Changing an antibody Fv against a Chitinimonas thioredoxin family protein

The target, a thioredoxin family protein from Chitinimonas: MTERVLLTLFGREYCGLCQQMREELHLLAPDLNLDVIWFDIDDDDAVEARYTEMVPVLTGLGDEVICFYHLDRYKLEAYLARQSLG

The starting antibody Fv: VH: QVKLVESGGGVVQPGRSLRLSCEASGFTFSDHAMHWVRQAPGKGLEWVAVISSSGGGTYYADSVKGRFTISRDNSKNTVFMQMDSLRAEDTAVYYCHRMKYGYDPTDDYWGQGTLVTVSS VL: DIQMTQSPSTLSASVGDRVTITCRASQFIYNNLAWYQQKPGKAPKLLIYKADTLESGVPSRFSGSGSETHFTLTISSLQPDDVATYYCQEYVLSKATFGQGTKVEIK

This is the structural model for those sequences.
């Protein structure tokens, strides 16, 4: 069993699209072995400036952007495949 | 049980200021964004403003931007709206609203509203 | 900003009739759409969220459909208690814009 892959989801709590991606990831997490951290961009000025017009933004290791606005399952699975090379 | 109680409404002249309060109980206030929604007499609902649970994020309708300021004090379970440079078109019942987003099992709640009348 | 347009503005129907109210968004909002019912002198009441999901305690004669930009609220058999004004609301991003409302009356 590989360790869970850590992802960060940047968004806002009053953003319907953000909470939709959050729920989609929650449903996928057991099957894809994900650990998803929620980050409210309004809690950090630099993060807010970086992502304010892009939320929701899903990132992986090293702040690599996997997808934004909508969950892209193909890009997510491609990212996961790169993490498990072997 | 969830309760939202608005106060601070009244009659004021154009150009003056008024501060609304909404006191919340029955839920963990600091976990929720809060909205103000207004309704002019005989008219429809107009969304006015939102503040994030931490107070760090705010957004306003164009009709009030630059004149109204939403704020909150999580230690007092209270959301505020400072209304400056009031105009006749700001006359409305103002509702405090905890909005349900479609992913969130928590319920949608409204206060009973507080009337603001701006007239000379 | 997103504009929400409801039609019709006023609707008269008989008890038992099927009633349909429509709401159009000026941009794609996917399923981030709610329907509210408001009776005079009262705060609005949530009926439907996520475009098609009934809020707890709402009669099953209410249903919602649509996605993206075109949405409908349907009352399958109009009852006297359904006389009210109905609002759609988008919540896709930071703002929570309402439609202008549809007043439903019994003739």
């Amino acid at each position: 069993m590989t360790e869970r892959v850590l992802l960060t989801l940047f968004g806002r709590e009053y953003c319907g699209l953000c909470q939709q991606m959050r729920e989609e990831l929650h449903l996928l997490a057991p099957d894809l072995n994900l650990d998803v951290i929620w980050f409210d961009i309004d809690d950090d000025d630099a993060v807010e400036a970086r992502y304010t017009e892009m939320v929701p933004v899903l990132t992986g290791l090293g702040d690599e952007v996997i997808c934004f606005y909508h969950l892209d399952r193909y890009k997510l699975e491609a990212y996961l495949a790169r993490q498990s090379l072997g | 049980q969830v309760k939202l109680v608005e106060s601070g409404g009244g009659v004021v002249q154009p150009g003056r200021s008024l501060r609304l309060s909404c006191e919340a109980s029955g839920f963990t206030f600091s976990d929720h964004a809060m909205h103000w929604v207004r309704q002019a007499p005989g008219k429809g609902l107009e969304w006015v403003a939102v503040i994030s649970s931490s107070g760090g994020g705010t957004y306003y309708a164009d009709s009030v931007k630059g004149r109204f300021t939403i704020s909150r004090d999580n230690s007092k379970n209270t959301v505020f709206m400072q209304m400056d440079s009031l105009r006749a078109e700001d006359t409305a019942v103002y509702y405090c609203h905890r909005m349900k987003y479609g992913y969130d099992p928590t319920d949608d709640y409204w206060g009973q509203g507080t009337l603001v009348t701006v007239s000379s | 900003d997103i504009q929400m347009t409801q039609s019709p503005s006023t609707l008269s129907a008989s008890v038992g009739d099927r009633v349909t109210i429509t709401c159009r968004a000026s941009q794609f909002i996917y399923n981030n759409l709610a329907w509210y019912q408001q009776k005079p002198g009262k705060a609005p009441k949530l009926l439907i969220y996520k475009a098609d999901t009934l809020e707890s305690g709402v009669p099953s004669r209410f249903s919602g459909s649509g996605s993206e930009t075109h949405f409908t609220l349907t009352i399958s058999s109009l009852q006297p208690d359904d006389v009210a004004t109905y609002y759609c609301q988008e919540y896709v991003l930071s703002k929570a814009t309402f439609g202008q409302g549809t007043k439903v009356e019994i003739k």

Binder residues carry H: for the heavy chain or L: for the light chain, and target residues have no prefix. Numbering is sequential along each chain. All structures and outcomes here are computed from models of the interface rather than measured.

The site spans a target loop, Arg12 to Cys15, and the helix beginning at Gly16. In the starting design, H:Ala33, H:Val50, H:Ser52, H:Tyr59, H:Tyr101 and L:Ser94 surround Tyr14. The CDR-L3 backbone hydrogen-bonds to that of Gly16 and Leu17, while CDR-H2 faces acidic residues, including Asp42 and Asp43.

Problem. H:Tyr103 in CDR-H3 rests against Gln19 and Glu23, and L:Asn31 in CDR-L1 grazes Gln20. What does combining H:p.Tyr103Phe with L:p.Asn31Asp do to predicted binding?

Solution. It greatly weakens predicted binding, so the starting design remains the running best. The mutant has no reliable docked structure. Losing a hydroxyl or adding a negative charge near this polar, partly acidic helix could be responsible.

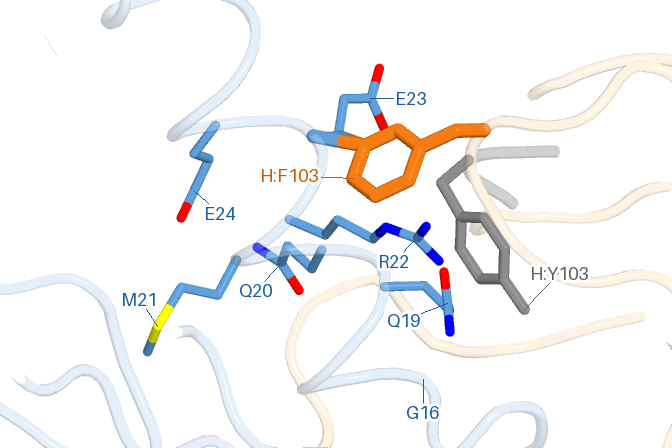
H:p.Tyr103Phe near Gln19, Arg22 and Glu23, with the old side chain gray, the new one orange and target residues blue. The close-ups each come from a single predicted structure, whose polar contacts are dashed; the text follows the consensus of the predictions, so the two can differ.

Problem. H:Tyr101 in CDR-H3 lies against Tyr14. Is the H:p.Tyr101Ser mutant predicted to bind less well than the running best?

Solution. Yes, it is predicted to bind far less well and is dropped. Its placement is uncertain, but serine is probably too small to replace an aromatic ring against Tyr14.

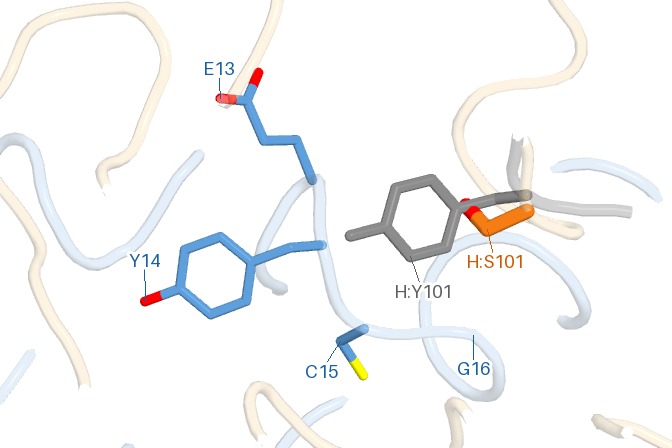
H:p.Tyr101Ser laid onto the earlier design's pose, with Glu13, Tyr14, Cys15 and Gly16.

Problem. H:Thr58 in CDR-H2 brushes Tyr14. L:Val92 in CDR-L3 contacts Leu17 and makes backbone hydrogen bonds with Gly16 and Leu17. Could you tell me whether H:p.Thr58His with L:p.Val92Leu improves predicted affinity?

Solution. No, predicted affinity drops sharply, and neither change is kept. No dependable pose emerges. Valine's branching close to the backbone may help shape the loop for hydrogen bonding, though the histidine could also be at fault.

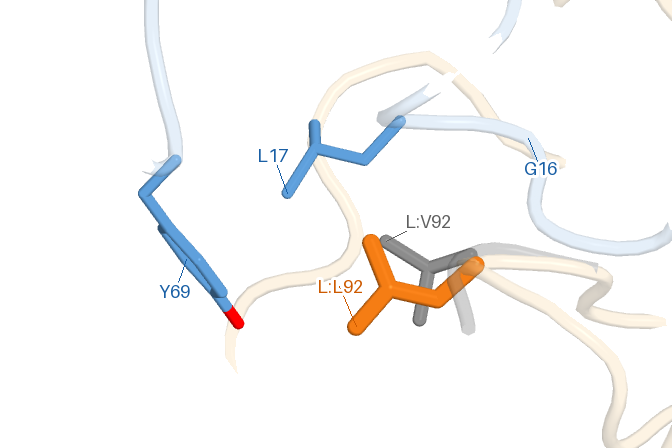
L:p.Val92Leu laid onto the earlier design's pose, with Gly16, Leu17 and Tyr69.

Problem. H:Gly57 in CDR-H2 scarcely reaches Tyr14 and Asp42. Statement: H:p.Gly57Lys would impair modelled recognition of the target. True?

Solution. Not true; modelled recognition improves, and this mutant becomes the running best. The lysine lies against Asp42 and forms a salt bridge with Glu48. Elsewhere, H:Tyr101 gains contact with Glu13 and Gln19, and L:Leu93 gains a backbone hydrogen bond with Cys15. Matching the acidic patch seems to outweigh both the nearby positive charge of Arg12 and the loss of H:Ser53's hydrogen bonds and H:Ala33's packing at Glu13.

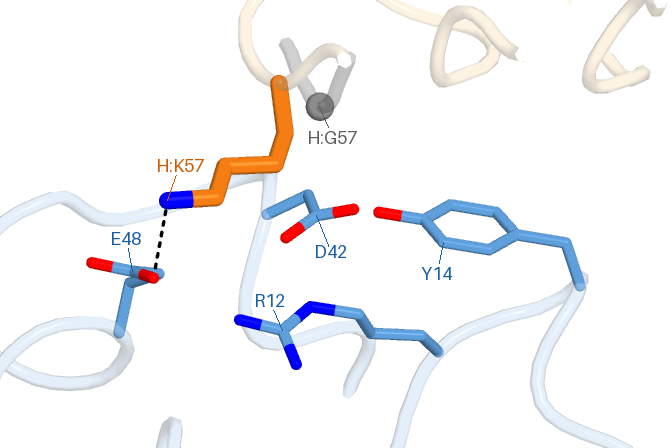
H:p.Gly57Lys with Arg12, Tyr14, Asp42 and Glu48.

Problem. L:Leu93 in CDR-L3 now bonds to Cys15, backbone to backbone. What does L:p.Leu93Ala do to predicted binding?

Solution. Nothing notable; predicted binding holds steady, and leucine stays. Alanine only skims Tyr14, Cys15 and Gly16, suggesting that the leucine side chain contributes little.

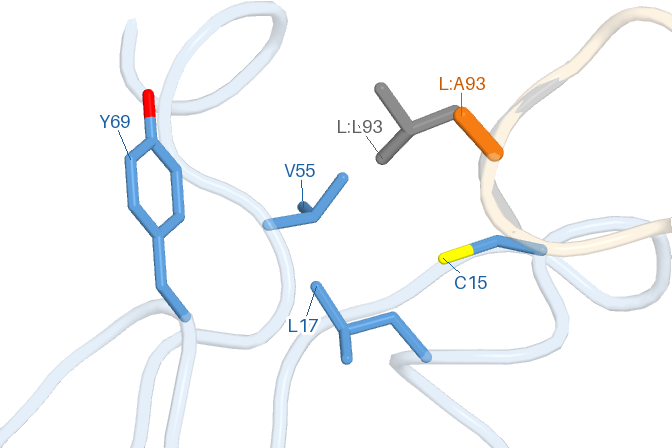
L:p.Leu93Ala with Cys15, Leu17, Val55 and Tyr69.

Problem. H:Tyr101 now touches Glu13, Tyr14 and Gln19. Is the H:p.Tyr101Trp mutant expected to bind less well than the running best?

Solution. Yes, it is expected to bind much less well, so tyrosine stays. Tryptophan keeps only the Glu13 contact, and the bond between L:Leu93 and Cys15 disappears, although H:Lys57 gains packing against Glu48. With both a smaller and a larger residue faring badly, this space appears to suit tyrosine's size and shape.

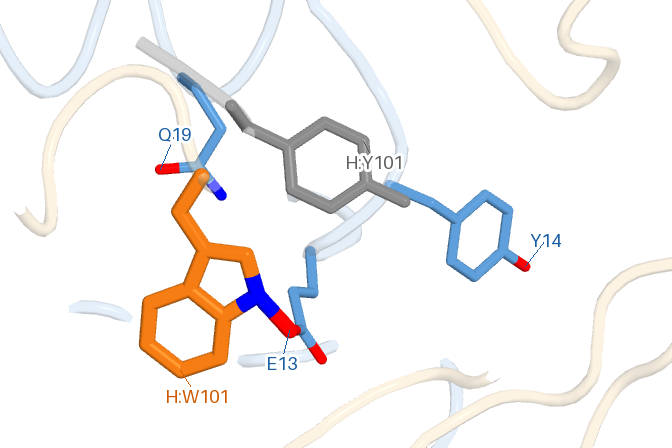
H:p.Tyr101Trp with Glu13, Tyr14 and Gln19.

Problem. L:Val92 holds Gly16 and Leu17 through backbone hydrogen bonds. Could you say whether L:p.Val92Asp improves computed affinity?

Solution. No, computed affinity falls steeply, and the change is discarded. The model cannot place the mutant with confidence. Backbone bonds can still depend on the side chain: aspartate, like leucine earlier, lacks valine's compact branched shape, and its charge may be costly beside Leu17.

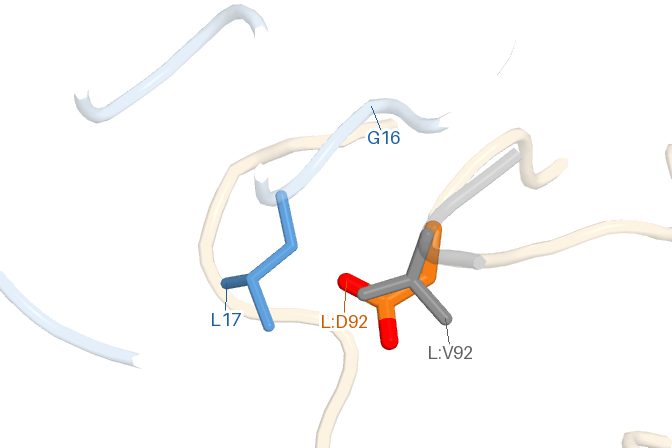
L:p.Val92Asp with Gly16 and Leu17.

Problem. H:Ser53 in CDR-H2 now only grazes Glu13 and Asp40, while H:Tyr103 lies along Gln19, Arg22, Glu23 and His26. Statement: H:p.Ser53Lys with H:p.Tyr103Asp would impair predicted recognition. True?

Solution. True, predicted recognition is impaired, and the running best stands. The lysine forms salt bridges with Asp40 and Asp43. The aspartate has a backbone hydrogen bond to Glu23, but gives up the ring's packing and brings like charges together there. L:Asn32 also loses its hydrogen bond to Gln20. The losses along the helix plausibly outweigh the new salt bridges.

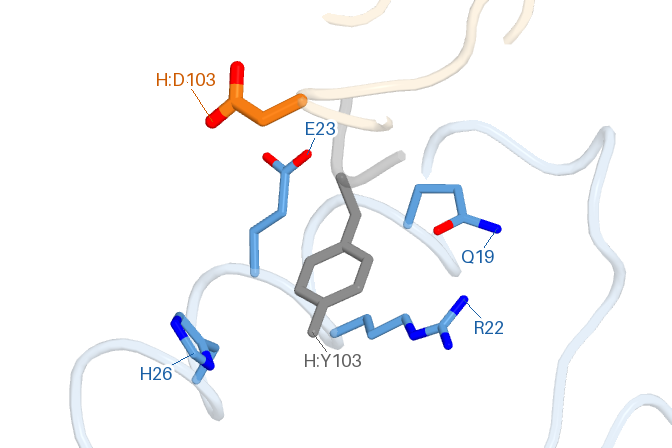
H:p.Tyr103Asp with Gln19, Arg22, Glu23 and His26.

Problem. In CDR-L3, L:Leu93 bonds to the Cys15 backbone and L:Ser94 sits against Tyr14. What does pairing L:p.Leu93Asn with L:p.Ser94Asn do to modelled binding?

Solution. It weakens modelled binding, and both are dropped. L:Asn93 makes only glancing contacts, while L:Asn94 still meets Tyr14. L:Asn32 loses its bond to Gln20, and H:Lys57 settles against Glu48, away from Arg12. Alanine at L:93 loses the Cys15 bond harmlessly, so added polarity or crowding at Tyr14 seems a likelier cause.

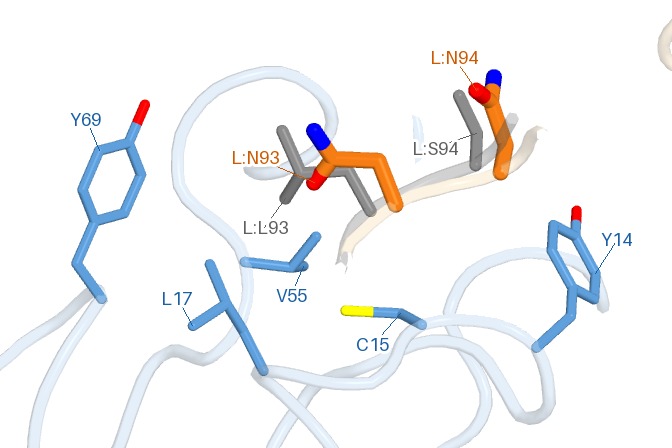
L:p.Leu93Asn and L:p.Ser94Asn with Tyr14, Cys15 and Leu17.

Problem. L:Asn32 in CDR-L1 contacts Gly16 and hydrogen-bonds to Gln20. Is the L:p.Asn32Ser mutant predicted to bind less well than the running best?

Solution. No, it is predicted to bind better and becomes the running best. Serine keeps the Gly16 contact without the Gln20 bond. H:Lys57 gains packing against Glu48, and H:Tyr101 loses it against Gln19. These contacts do not clearly explain the gain, though a smaller residue may fit the start of the helix more easily.

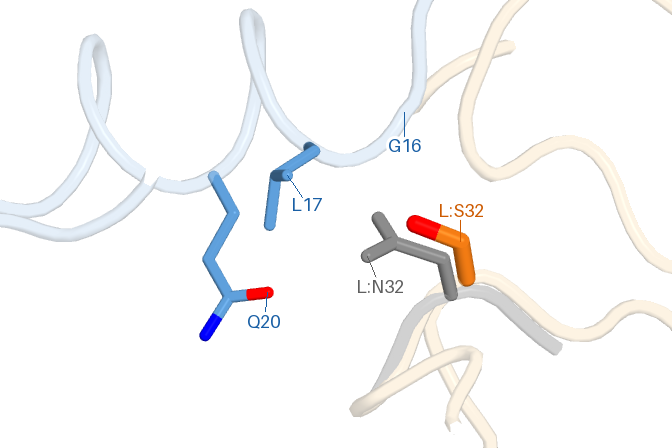
L:p.Asn32Ser with Gly16, Leu17 and Gln20.

Problem. L:Asn31 just reaches Gln20. Would you tell me whether L:p.Asn31Thr improves predicted affinity?

Solution. No, predicted affinity is steady, and asparagine stays. Threonine adds a hydrogen bond to Gln20, which may do little more than replace bonds to water.

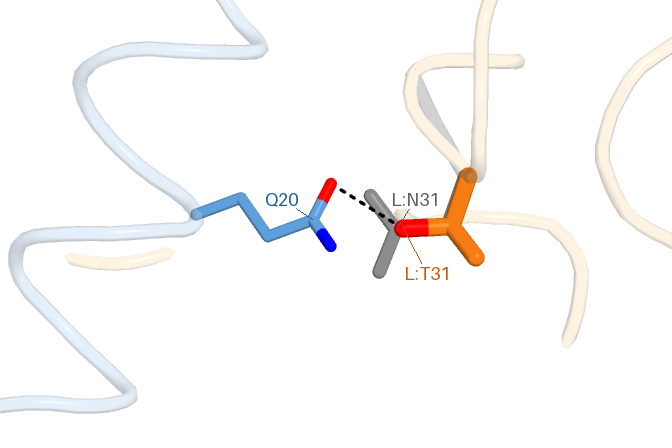
L:p.Asn31Thr with Gln20.

Problem. H:Asp31 in CDR-H1 has marginal contact with Glu13. Statement: H:p.Asp31His would impair computed recognition. True?

Solution. Not true; computed recognition stays about level, and the change is not kept. Histidine is just as peripheral, which probably explains the small effect. Elsewhere, L:Asn31 gains packing against Gln20 and H:Tyr59 loses its hydrogen bond to Arg12.

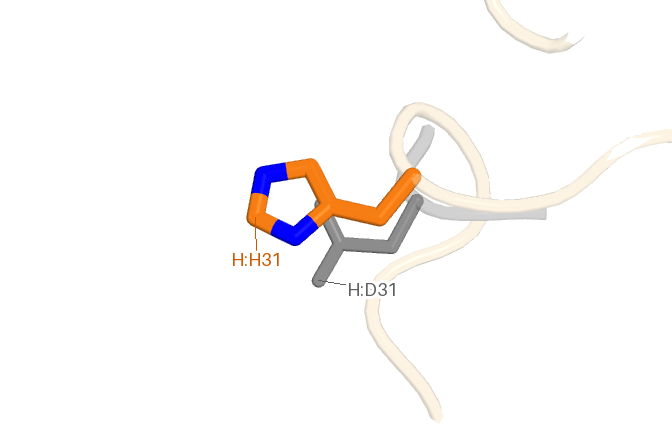
H:p.Asp31His, with no target residue close enough to be drawn.

Problem. H:Val50 in CDR-H2 and L:Ser94 both press against Tyr14. What does H:p.Val50Trp together with L:p.Ser94Met do to predicted binding?

Solution. It severely weakens predicted binding, so neither is adopted. There is no trustworthy pose to inspect, but two larger side chains may leave Tyr14 too little room.

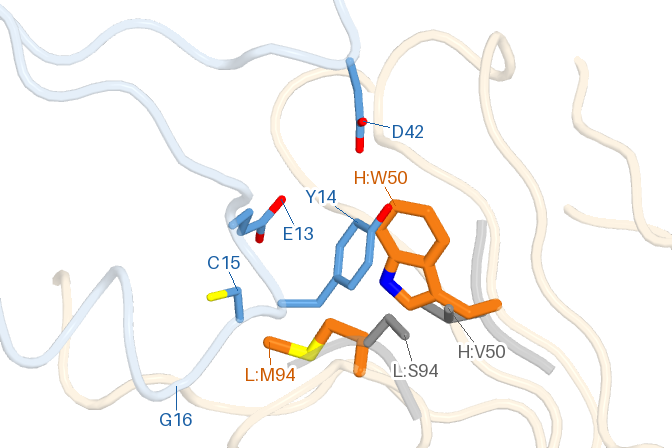
H:p.Val50Trp and L:p.Ser94Met laid onto the earlier design's pose, with Glu13, Tyr14, Cys15 and Asp42.

Problem. H:Asp31 brushes Glu13, while H:Tyr59 in CDR-H2 contacts Tyr14 and hydrogen-bonds to Arg12. Is the mutant with H:p.Asp31Arg and H:p.Tyr59Ile expected to bind less well than the running best?

Solution. No, it is expected to bind better, and both changes join the running best. Isoleucine keeps the Tyr14 contact without the Arg12 bond, arginine hardly reaches Glu13, and H:Lys57 packs less closely against Glu48. The contacts offer no clear explanation. Arginine might attract the acidic surface from a distance, or isoleucine might fit Tyr14 better, but neither is tested alone.

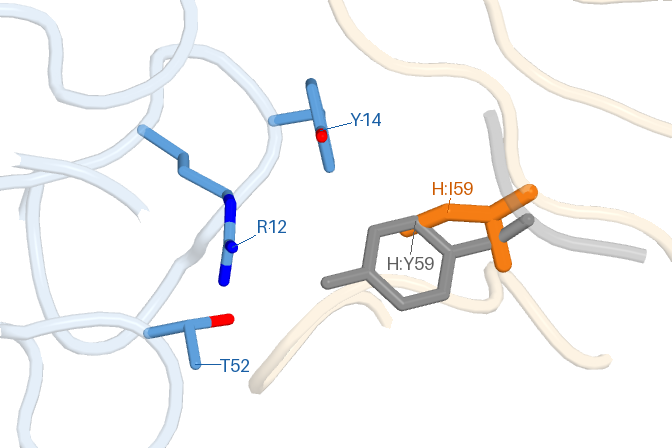
H:p.Tyr59Ile with Arg12, Tyr14 and Thr52.

Problem. L:Tyr30 in CDR-L1 lies against Leu17 and His70 and hydrogen-bonds to the latter, while L:Ser32 touches Gly16. Could you tell me whether L:p.Tyr30Val with L:p.Ser32Asp improves modelled affinity?

Solution. No, modelled affinity drops a long way, and both are rejected. Valine only skims Gln20 and His70. Aspartate keeps the Gly16 contact and bonds to the Leu17 backbone, and L:Val92 gains packing against Leu17. Losing the ring is a plausible cause, though partly burying a charge may also hurt.

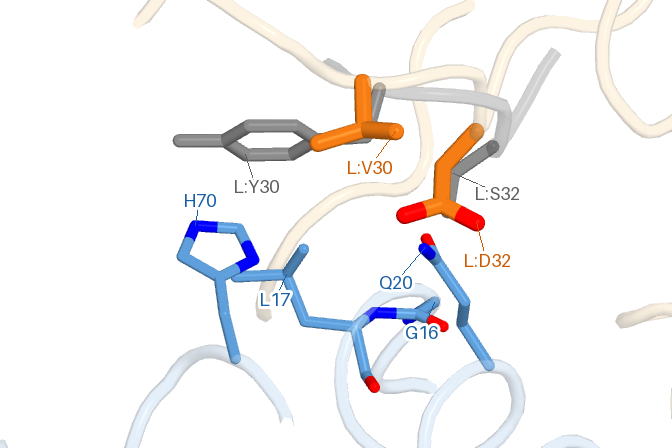
L:p.Tyr30Val and L:p.Ser32Asp with Gly16, Leu17, Gln20 and His70.

The best design overall carries H:p.Asp31Arg, H:p.Gly57Lys, H:p.Tyr59Ile and L:p.Asn32Ser. It is predicted to bind far better than the start, with a confidently modelled interface.

Its sequence: VH: QVKLVESGGGVVQPGRSLRLSCEASGFTFSRHAMHWVRQAPGKGLEWVAVISSSGGKTIYADSVKGRFTISRDNSKNTVFMQMDSLRAEDTAVYYCHRMKYGYDPTDDYWGQGTLVTVSS VL: DIQMTQSPSTLSASVGDRVTITCRASQFIYNSLAWYQQKPGKAPKLLIYKADTLESGVPSRFSGSGSETHFTLTISSLQPDDVATYYCQEYVLSKATFGQGTKVEIK

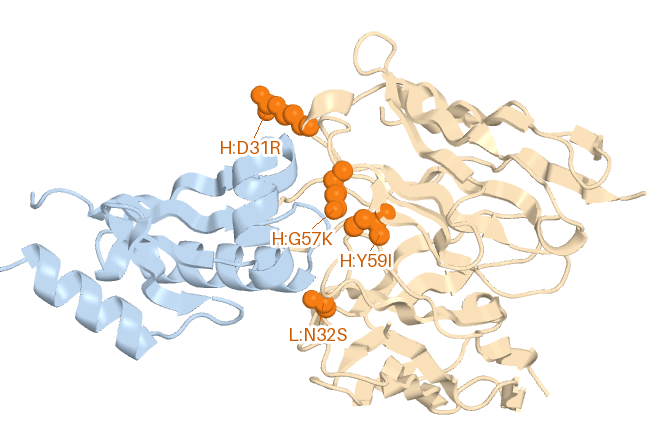
The whole final complex, with the target pale blue, the binder pale orange and side chains that differ from the start as orange spheres.

The predictions favor a binder that encloses Tyr14 without crowding it: tyrosine at H:101, modest side chains at H:50 and L:94, and a residue at H:59 that can pack against the ring, with isoleucine succeeding alongside H:Arg31. At the start of the helix, they favor backbone hydrogen bonds from L:Tyr91 and L:Val92, with a small serine at L:32. Toward Asp42 and Glu48, they favor a long, positive lysine at H:57. Tyrosines at H:103 along the helix and L:30 against Leu17 and His70 also look worth keeping, though that evidence comes from paired changes.

L:93, L:31 and H:31 each tolerate some substitution. The predictions argue against resizing H:Tyr101, putting aspartate at L:92, enlarging H:50 and L:94 together, or giving up aromatic packing in return for new polar contacts.